A binder for this site on FlaF, a flagellar biosynthesis regulatory protein from Liberibacter, faced a mixed chemical problem. The largely helical surface presented a hydrophobic patch beside a stretch rich in arginine and lysine, so an antibody Fv had to cover nonpolar side chains while accommodating positive charge.

The target sequence was: MRQYYHETIQESSIECRKREHWILDRSISLLSIAHKSLPNSKQAVEALFYTSRVWVVFIQDLVSEDNHLPQEVKLNLISIGLWVLKECERIRRNKSNSYQDIIDVISIVRDGLK

The starting Fv was: VH: QVQLQESGPGLVKPSQTLSLTCSFSGFSLTNKTYLVGWIRQPSGKGLEWLAYIDYDDDTQYNPSLKSRLTISKDTSKNQVSLKITSVTAADTAVYFCARLELFAFDYWGQGTLVTVSS VL: DIQMTQSTSSLSASVGDRVTITCRASQRIGDFLAWYQQKPGKAVKLLIYYAFLLGSGVPSRFSGSGSGTDYTLTISSLQQEDFATYFCQQDSTNLITFGQGTKLEIK

Co-folded model of the target and the binder:
Amino acid sequence: MRQYYHETIQESSIECRKREHWILDRSISLLSIAHKSLPNSKQAVEALFYTSRVWVVFIQDLVSEDNHLPQEVKLNLISIGLWVLKECERIRRNKSNSYQDIIDVISIVRDGLK
Amino acid sequence: QVQLQESGPGLVKPSQTLSLTCSFSGFSLTNKTYLVGWIRQPSGKGLEWLAYIDYDDDTQYNPSLKSRLTISKDTSKNQVSLKITSVTAADTAVYFCARLELFAFDYWGQGTLVTVSS
Amino acid sequence: DIQMTQSTSSLSASVGDRVTITCRASQRIGDFLAWYQQKPGKAVKLLIYYAFLLGSGVPSRFSGSGSGTDYTLTISSLQQEDFATYFCQQDSTNLITFGQGTKLEIK
Repeated sequence: MRQYYHETIQESSIECRKREHWILDRSISLLSIAHKSLPNSKQAVEALFYTSRVWVVFIQDLVSEDNHLPQEVKLNLISIGLWVLKECERIRRNKSNSYQDIIDVISIVRDGLK
Repeated sequence: QVQLQESGPGLVKPSQTLSLTCSFSGFSLTNKTYLVGWIRQPSGKGLEWLAYIDYDDDTQYNPSLKSRLTISKDTSKNQVSLKITSVTAADTAVYFCARLELFAFDYWGQGTLVTVSS
Repeated sequence: DIQMTQSTSSLSASVGDRVTITCRASQRIGDFLAWYQQKPGKAVKLLIYYAFLLGSGVPSRFSGSGSGTDYTLTISSLQQEDFATYFCQQDSTNLITFGQGTKLEIK
């Protein structure tokens, strides 16, 4: 699973955008199911783990010397990613149920990849 | 500039209560994402987590020490306190406070040595 | 309780070496793992969080890798200031545990 994700991030810019869109779609789908599930359900744990892993890998790629995106774009995406990780942490600690806020943010990023 | 500083008694006699205070600046526990925790290190040994507290006064304690530990905060003073009851020589250590965010302690105090001795 | 084991307590290396330090968890920890650097007389410094992400101001020669139960901290080209003790830490269950530490010494 992680190896497929890494390969997706490392491919050409055109195919990378299509795969990033797919990965974010999957995150939105899992979070939507988790939103309808009981707190700390299997679905909730899996959705938060998947979403967190996606954004950890995105941040790791964004801070890489090989990432040639404009600096302003990198900083904005890193800020978004850290926010997503923090919200996932708060849900996991039972301090929030903000699934829809996370979905809304991820949707904006996904739609920017078209 | 995030800073944390521990203060404590230096010397405590066995069976007494050890009281520690963490004073911090550059952040506040009004922020829902930060926690403050306590970690200790006996001389020449590893790190042992003791407790943490969040903005909403939810706490967690190291299970092996839980019966002796009490963590509390004063948000308006940017202070977090730890009490350890019935201390023994095994409680001699350097005590650190640190901020917890994203499942990691990102800023630590310098530590304060507490010696438990007759 | 999740036990964190750093099997090597002490490691000798020279400036310029590639150094790896390992940490094993007693069960899967979901990459909720951090690495810390401790030097005498200095505050403990966060190096890596979420197993892979560099802490603020941490040089890029530090990197984290691993998954499941096995995690590694790598220093790609050891500098004089990197001689210190290194700890791993997990928080997958909201009950925090640390590895025993690995002291990195000048050869």

Binder residues are marked HC for heavy chain or LC for light chain, numbered sequentially along each chain; unmarked residues belong to FlaF. All structures and binding effects were computed with a model, not measured. Each candidate made one replacement in the template, the best design up to that point.

## Candidate 1: HC 103

The first replacement was HC phenylalanine 103 to leucine, in CDR-H3. The phenylalanine had rested against Glu89, Arg92 and Arg93, with a backbone hydrogen bond to Glu89. The candidate ranked lower than the starting template. It could not be placed reliably on FlaF, so the loss of ring packing was only a possible explanation.

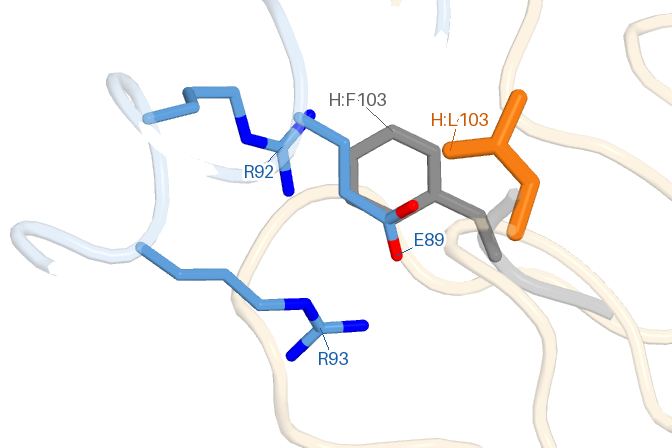
HC phenylalanine 103 (gray) to leucine (orange), overlaid on the template's pose, with target Glu89, Arg92 and Arg93 in blue. These views use one predicted model apiece and draw its polar contacts as dashes; the text follows the consensus of the predictions, so the two can differ.

## Candidate 2: LC 52

In CDR-L2, LC phenylalanine 52 to isoleucine replaced a ring that lay against Val56. This was predicted to strengthen binding greatly, and the candidate became the template. Isoleucine kept the Val56 contact and also reached Gln60, suggesting that a compact, branched hydrocarbon fitted this helical surface better.

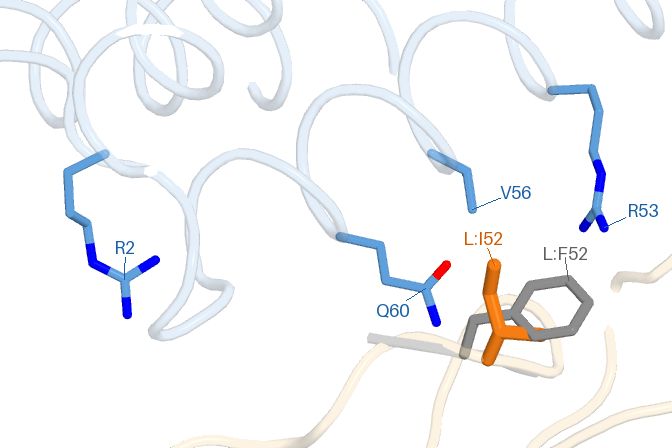
LC phenylalanine 52 to isoleucine, near target Arg53, Val56 and Gln60.

## Candidate 3: LC 91

LC aspartate 91 to tryptophan changed a CDR-L3 residue that formed a salt bridge with Arg93. The candidate underperformed the template by a wide margin in silico. Tryptophan lay against Arg93, which now paired with HC Asp54 but lost its contacts with HC Tyr52 and HC Phe103. The latter's backbone hydrogen bond to Glu89 also disappeared. The bulky ring probably disturbed a network shared by both chains.

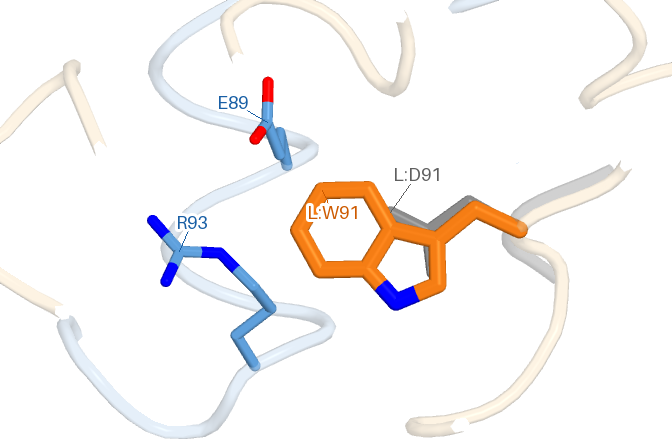
LC aspartate 91 to tryptophan, with target Glu89 and Arg93.

## Candidate 4: LC 53

Next came LC leucine 53 to isoleucine, at a CDR-L2 position nestled among Val56, Ile59 and Gln60. It ranked far lower than the template, and no dependable bound arrangement emerged. Since these side chains are isomers, the likely issue was shape: isoleucine branches closer to the backbone.

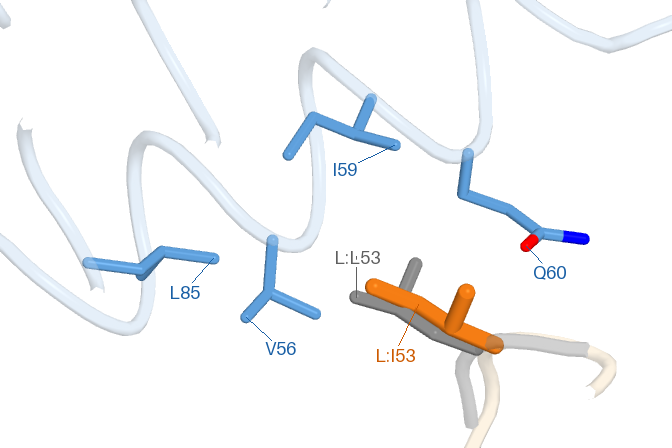
LC leucine 53 to isoleucine, among target Val56, Ile59, Gln60 and Leu85.

## Candidate 5: LC 52

LC isoleucine 52 to serine put a small polar group where the template touched Val56 and Gln60. The replacement was predicted to weaken binding sharply. Serine hydrogen-bonded to Gln60, but the packing at this position vanished, and LC Leu53 lost its Gln60 contact too. The hydrogen bond apparently could not repay the lost nonpolar contact.

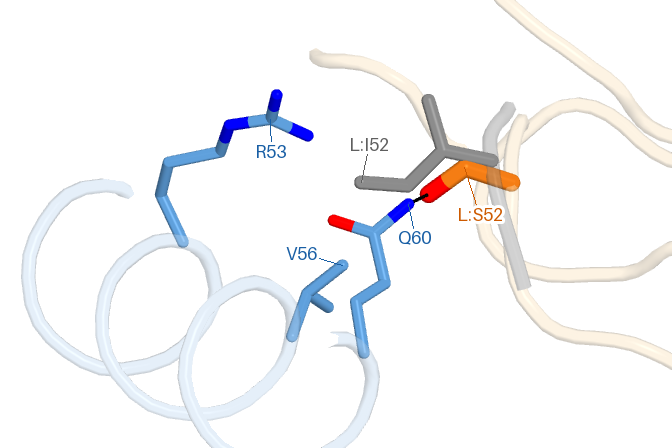
LC isoleucine 52 to serine, beside target Arg53, Val56 and Gln60.

## Candidate 6: LC 30

In CDR-L1, LC glycine 30 to arginine added a long, charged side chain where the binder had only grazed Phe49. This candidate underperformed the template in silico. Arginine lay against Phe49, while HC Phe103 lost its backbone hydrogen bond to Glu89. Extra positive charge may have been unwelcome on an already basic site.

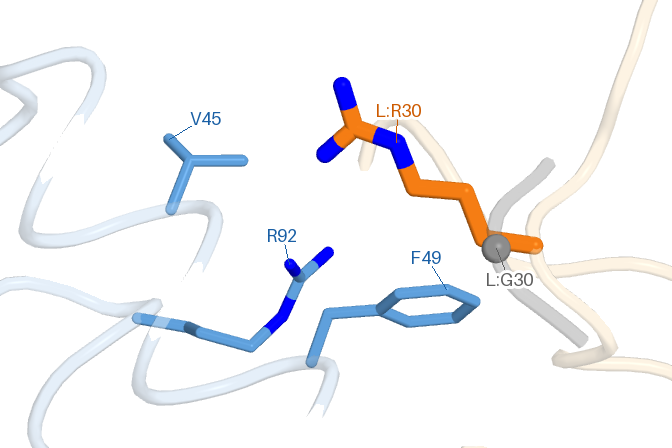
LC glycine 30 to arginine, with target Val45, Phe49 and Arg92.

## Candidate 7: HC 58

HC aspartate 58 to tyrosine altered one of the CDR-H2 acids that formed salt bridges with Lys95. The change was predicted to diminish binding. Tyrosine leaned on Lys95, and HC Phe103 lost its packing against Arg93. A neutral ring seemed a poorer partner for the lysine than a carboxylate.

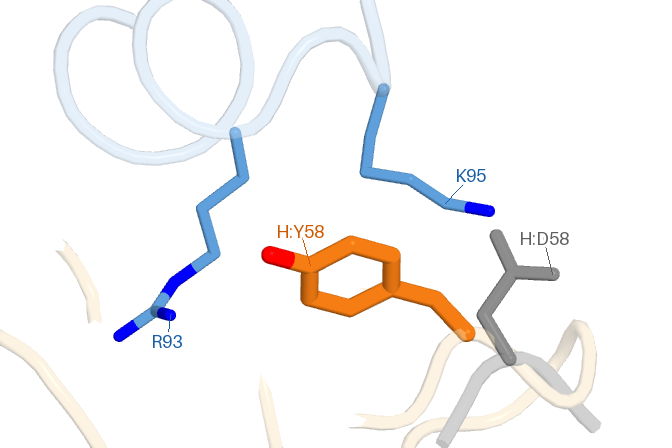
HC aspartate 58 to tyrosine, near target Arg93 and Lys95.

## Candidate 8: HC 102

HC leucine 102 to valine shortened a CDR-H3 residue that sat against Leu85 and Lys86 and made a backbone hydrogen bond to Glu89. Against the template, it ranked far lower. Its placement on FlaF was uncertain, but valine plausibly lacked the reach to cover Leu85 and the hydrocarbon stem of Lys86.

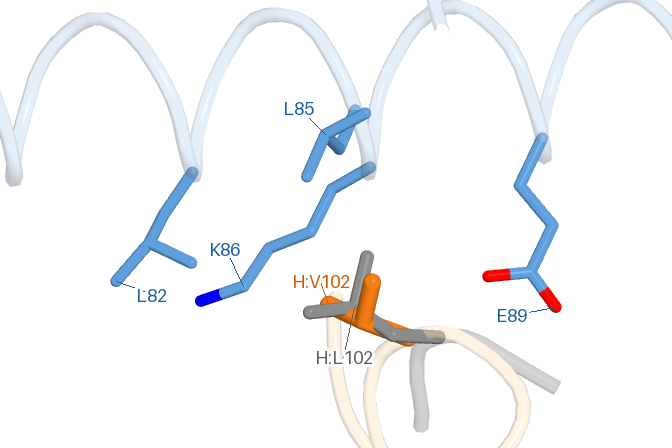
HC leucine 102 to valine, with target Leu82, Leu85, Lys86 and Glu89.

## Candidate 9: HC 55

HC tyrosine 55 to asparagine exchanged a CDR-H2 ring lying against Lys95 for a small amide. The ranking was essentially unchanged, and the template stayed. Asparagine made no persistent target contact, while HC Asp56 gained packing against Lys95. The ring therefore appeared dispensable.

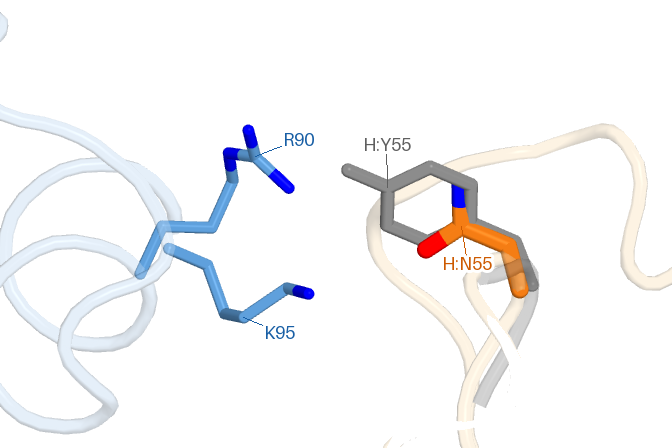
HC tyrosine 55 to asparagine, near target Arg90 and Lys95.

## Candidate 10: LC 94

In CDR-L3, LC asparagine 94 to tyrosine replaced a hydrogen-bond partner of Arg93. The candidate performed about as well as the template in silico and was not carried forward. Tyrosine rested against Arg93 and hydrogen-bonded to the backbone of Arg92, apparently an even trade.

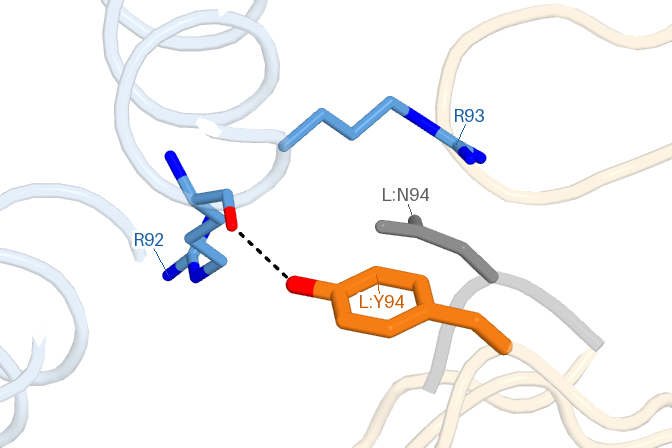
LC asparagine 94 to tyrosine, beside target Arg92 and Arg93.

## Candidate 11: HC 54

HC aspartate 54 to proline changed another CDR-H2 acid paired with Lys95. This replacement was predicted to weaken binding greatly, and the modelled complex was too uncertain to interpret. Proline both removes the charge and constrains the backbone, and either could have been responsible.

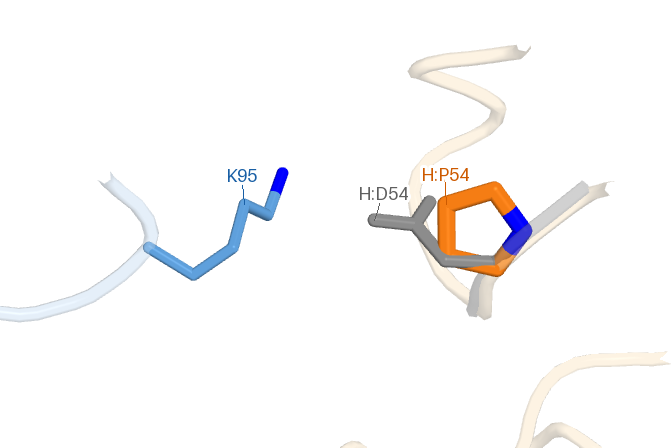
HC aspartate 54 to proline, overlaid on the template's pose beside target Lys95.

## Candidate 12: HC 103

HC phenylalanine 103 to leucine came up again, now in the template carrying LC Ile52. Here phenylalanine touched Glu89 and Arg93 and made its backbone hydrogen bond to Glu89. The candidate ranked about level with the template, which was retained. Leucine kept only the Glu89 packing. The contrast with the first candidate suggested that the ring's value depended on the rest of the interface.

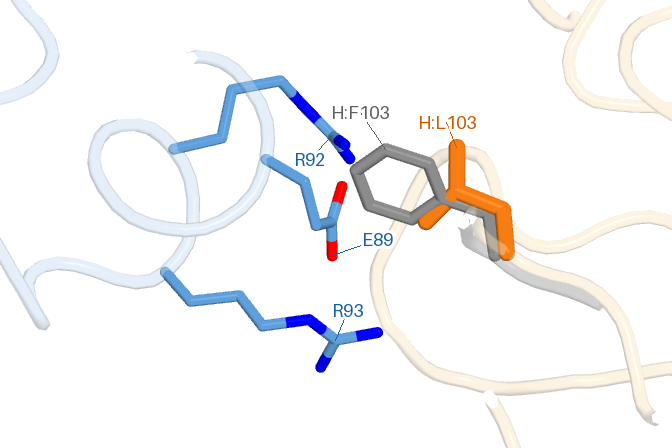
HC phenylalanine 103 to leucine, with target Glu89, Arg92 and Arg93.

## Candidate 13: LC 52

LC isoleucine 52 to glutamate introduced an acid at the contact with Val56 and Gln60. In silico, it underperformed the template heavily. No trustworthy binding geometry resulted, but holding a carboxylate against valine would probably cost hydration, even with Arg53 nearby.

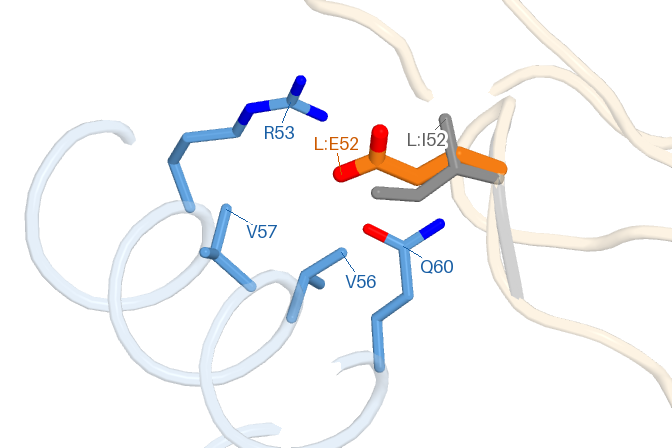
LC isoleucine 52 to glutamate, overlaid on the template's pose near target Arg53, Val56, Val57 and Gln60.

## Candidate 14: LC 32

LC phenylalanine 32 to tyrosine added a hydroxyl to a CDR-L1 ring resting against Arg92. The candidate ranked higher and became the template. Tyrosine made only glancing contact with Leu48, Phe49, Ser52 and Arg92, so the contacts did not explain the gain.

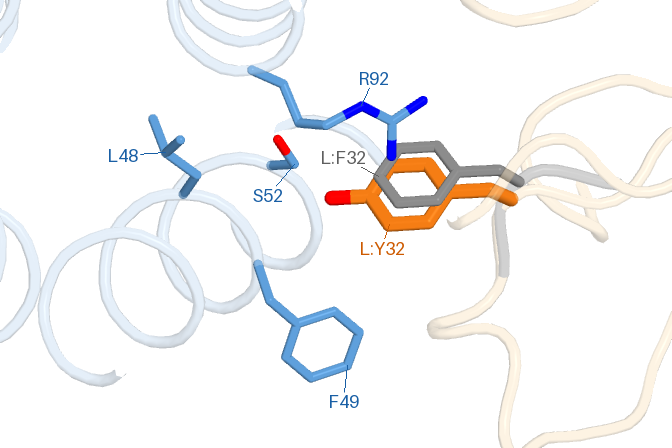
LC phenylalanine 32 to tyrosine, among target Leu48, Phe49, Ser52 and Arg92.

## Candidate 15: LC 30

LC glycine 30 to tyrosine placed a ring at the position that scarcely reached Phe49. It was predicted to boost binding and was carried forward. Tyrosine covered Val45 and Phe49, LC Asp31 also met Phe49, and LC Arg28 formed a salt bridge with Glu46. At Glu89, HC Leu102 took over packing from HC Phe103, and both lost their backbone hydrogen bonds. Arginine had also reached Phe49, so an uncharged aromatic group probably suited this nonpolar patch better.

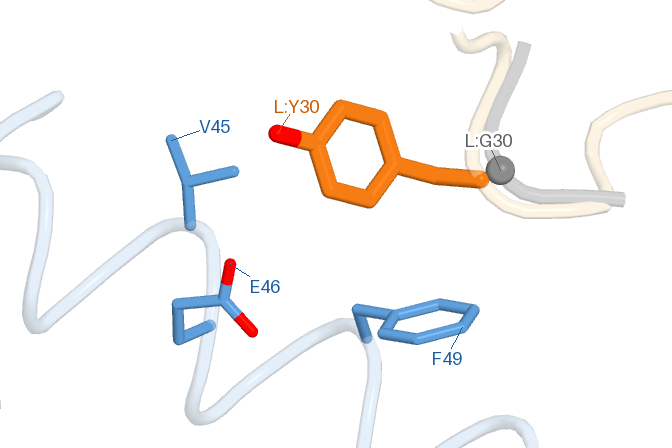
LC glycine 30 to tyrosine, with target Val45, Glu46 and Phe49.

## Candidate 16: HC 103

HC phenylalanine 103 to isoleucine replaced a ring that by now only brushed Glu89, Arg92 and Arg93. This candidate outperformed the template in silico and took its place. Isoleucine merely skimmed Glu89 and Arg92, but LC Tyr50 gained a hydrogen bond to Glu89 as HC Leu102 lost its packing there. The benefit may have been indirect, through an adjustment of neighboring residues.

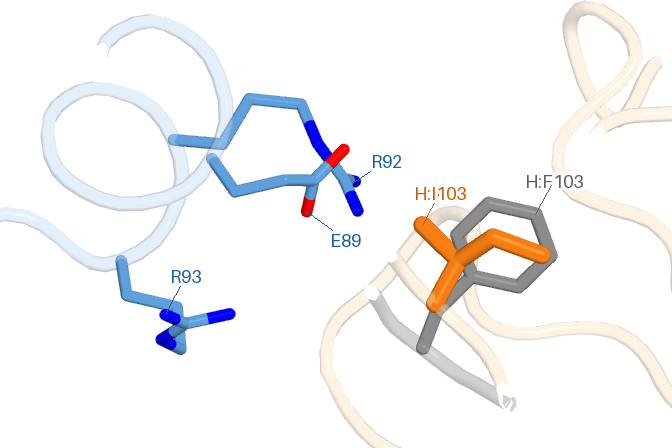
HC phenylalanine 103 to isoleucine, near target Glu89, Arg92 and Arg93.

## Candidate 17: HC 35

In CDR-H1, HC leucine 35 to glutamate put an acid at a position in faint contact with Arg93. Predicted binding was about the same, so the template stood. Glutamate formed salt bridges with Lys86 and Arg93, and HC Lys32 paired with Glu87. However, the new acid sat close to Glu89, and HC Glu101 lost its salt bridge with Lys86. The gains and costs probably cancelled.

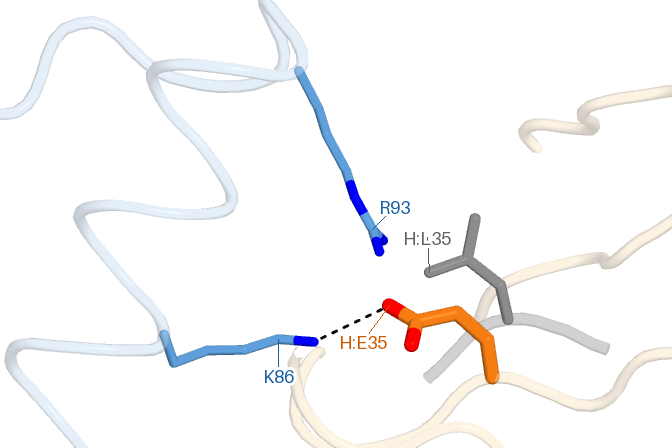
HC leucine 35 to glutamate, with target Lys86 and Arg93.

## Candidate 18: LC 53

LC leucine 53 to histidine brought a polar ring to the contact with Val56, Ile59 and Gln60. The candidate ranked far lower than the template and had no well-defined position on FlaF. Together with the isoleucine result, this suggested a need for both leucine's shape and its nonpolar character.

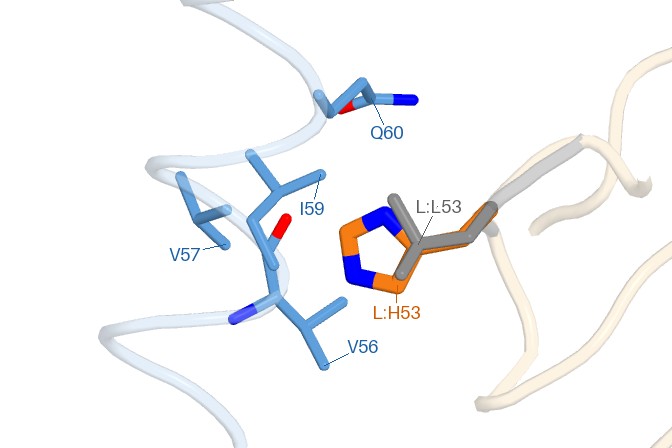
LC leucine 53 to histidine, overlaid on the template's pose near target Val56, Val57, Ile59 and Gln60.

## The resulting design

Candidate 16 was the best overall and ranked far higher than the start, with a confidently predicted interface. It carried LC phenylalanine 52 to isoleucine, LC phenylalanine 32 to tyrosine, LC glycine 30 to tyrosine and HC phenylalanine 103 to isoleucine.

Its sequence was: VH: QVQLQESGPGLVKPSQTLSLTCSFSGFSLTNKTYLVGWIRQPSGKGLEWLAYIDYDDDTQYNPSLKSRLTISKDTSKNQVSLKITSVTAADTAVYFCARLELIAFDYWGQGTLVTVSS VL: DIQMTQSTSSLSASVGDRVTITCRASQRIYDYLAWYQQKPGKAVKLLIYYAILLGSGVPSRFSGSGSGTDYTLTISSLQQEDFATYFCQQDSTNLITFGQGTKLEIK

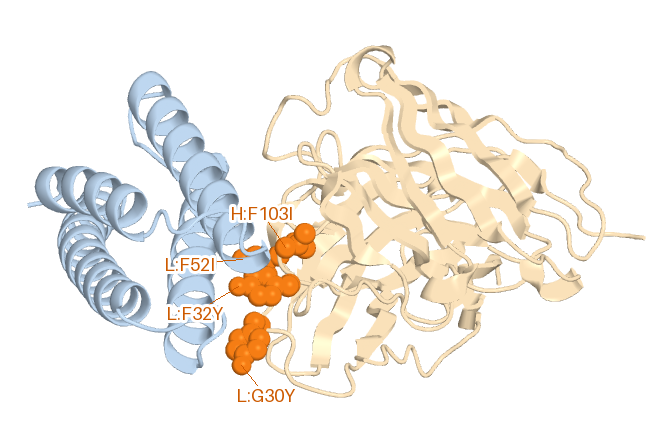
The final complex, with FlaF in pale blue, the binder in pale orange and side chains that differ from the start as orange spheres.

On the hydrophobic surface, the predictions favored closely fitted aliphatic side chains: LC Ile52 and LC Leu53 around Val56 and Gln60, and HC Leu102 against Leu85 and Lys86. They also favored LC Tyr30 over Val45 and Phe49, and LC Tyr32, which lay against Arg92 in the final complex. LC Tyr50 touched Val56, Leu85 and Glu89 but was never varied.

Along the basic stretch, the predictions favored keeping HC Asp54 and HC Asp58 beside Lys95. They also preferred aspartate to tryptophan at LC 91, although its salt bridge with Arg93 was absent from the final complex. HC 103 depended on context, with isoleucine preferred to phenylalanine in the final setting, while HC 35, HC 55 and LC 94 each tolerated the replacement tried.

The changes to avoid were polar or charged groups against Val56, altered branching or shorter reach at the interface leucines, arginine at LC 30, and rings in place of the aspartates facing the basic stretch.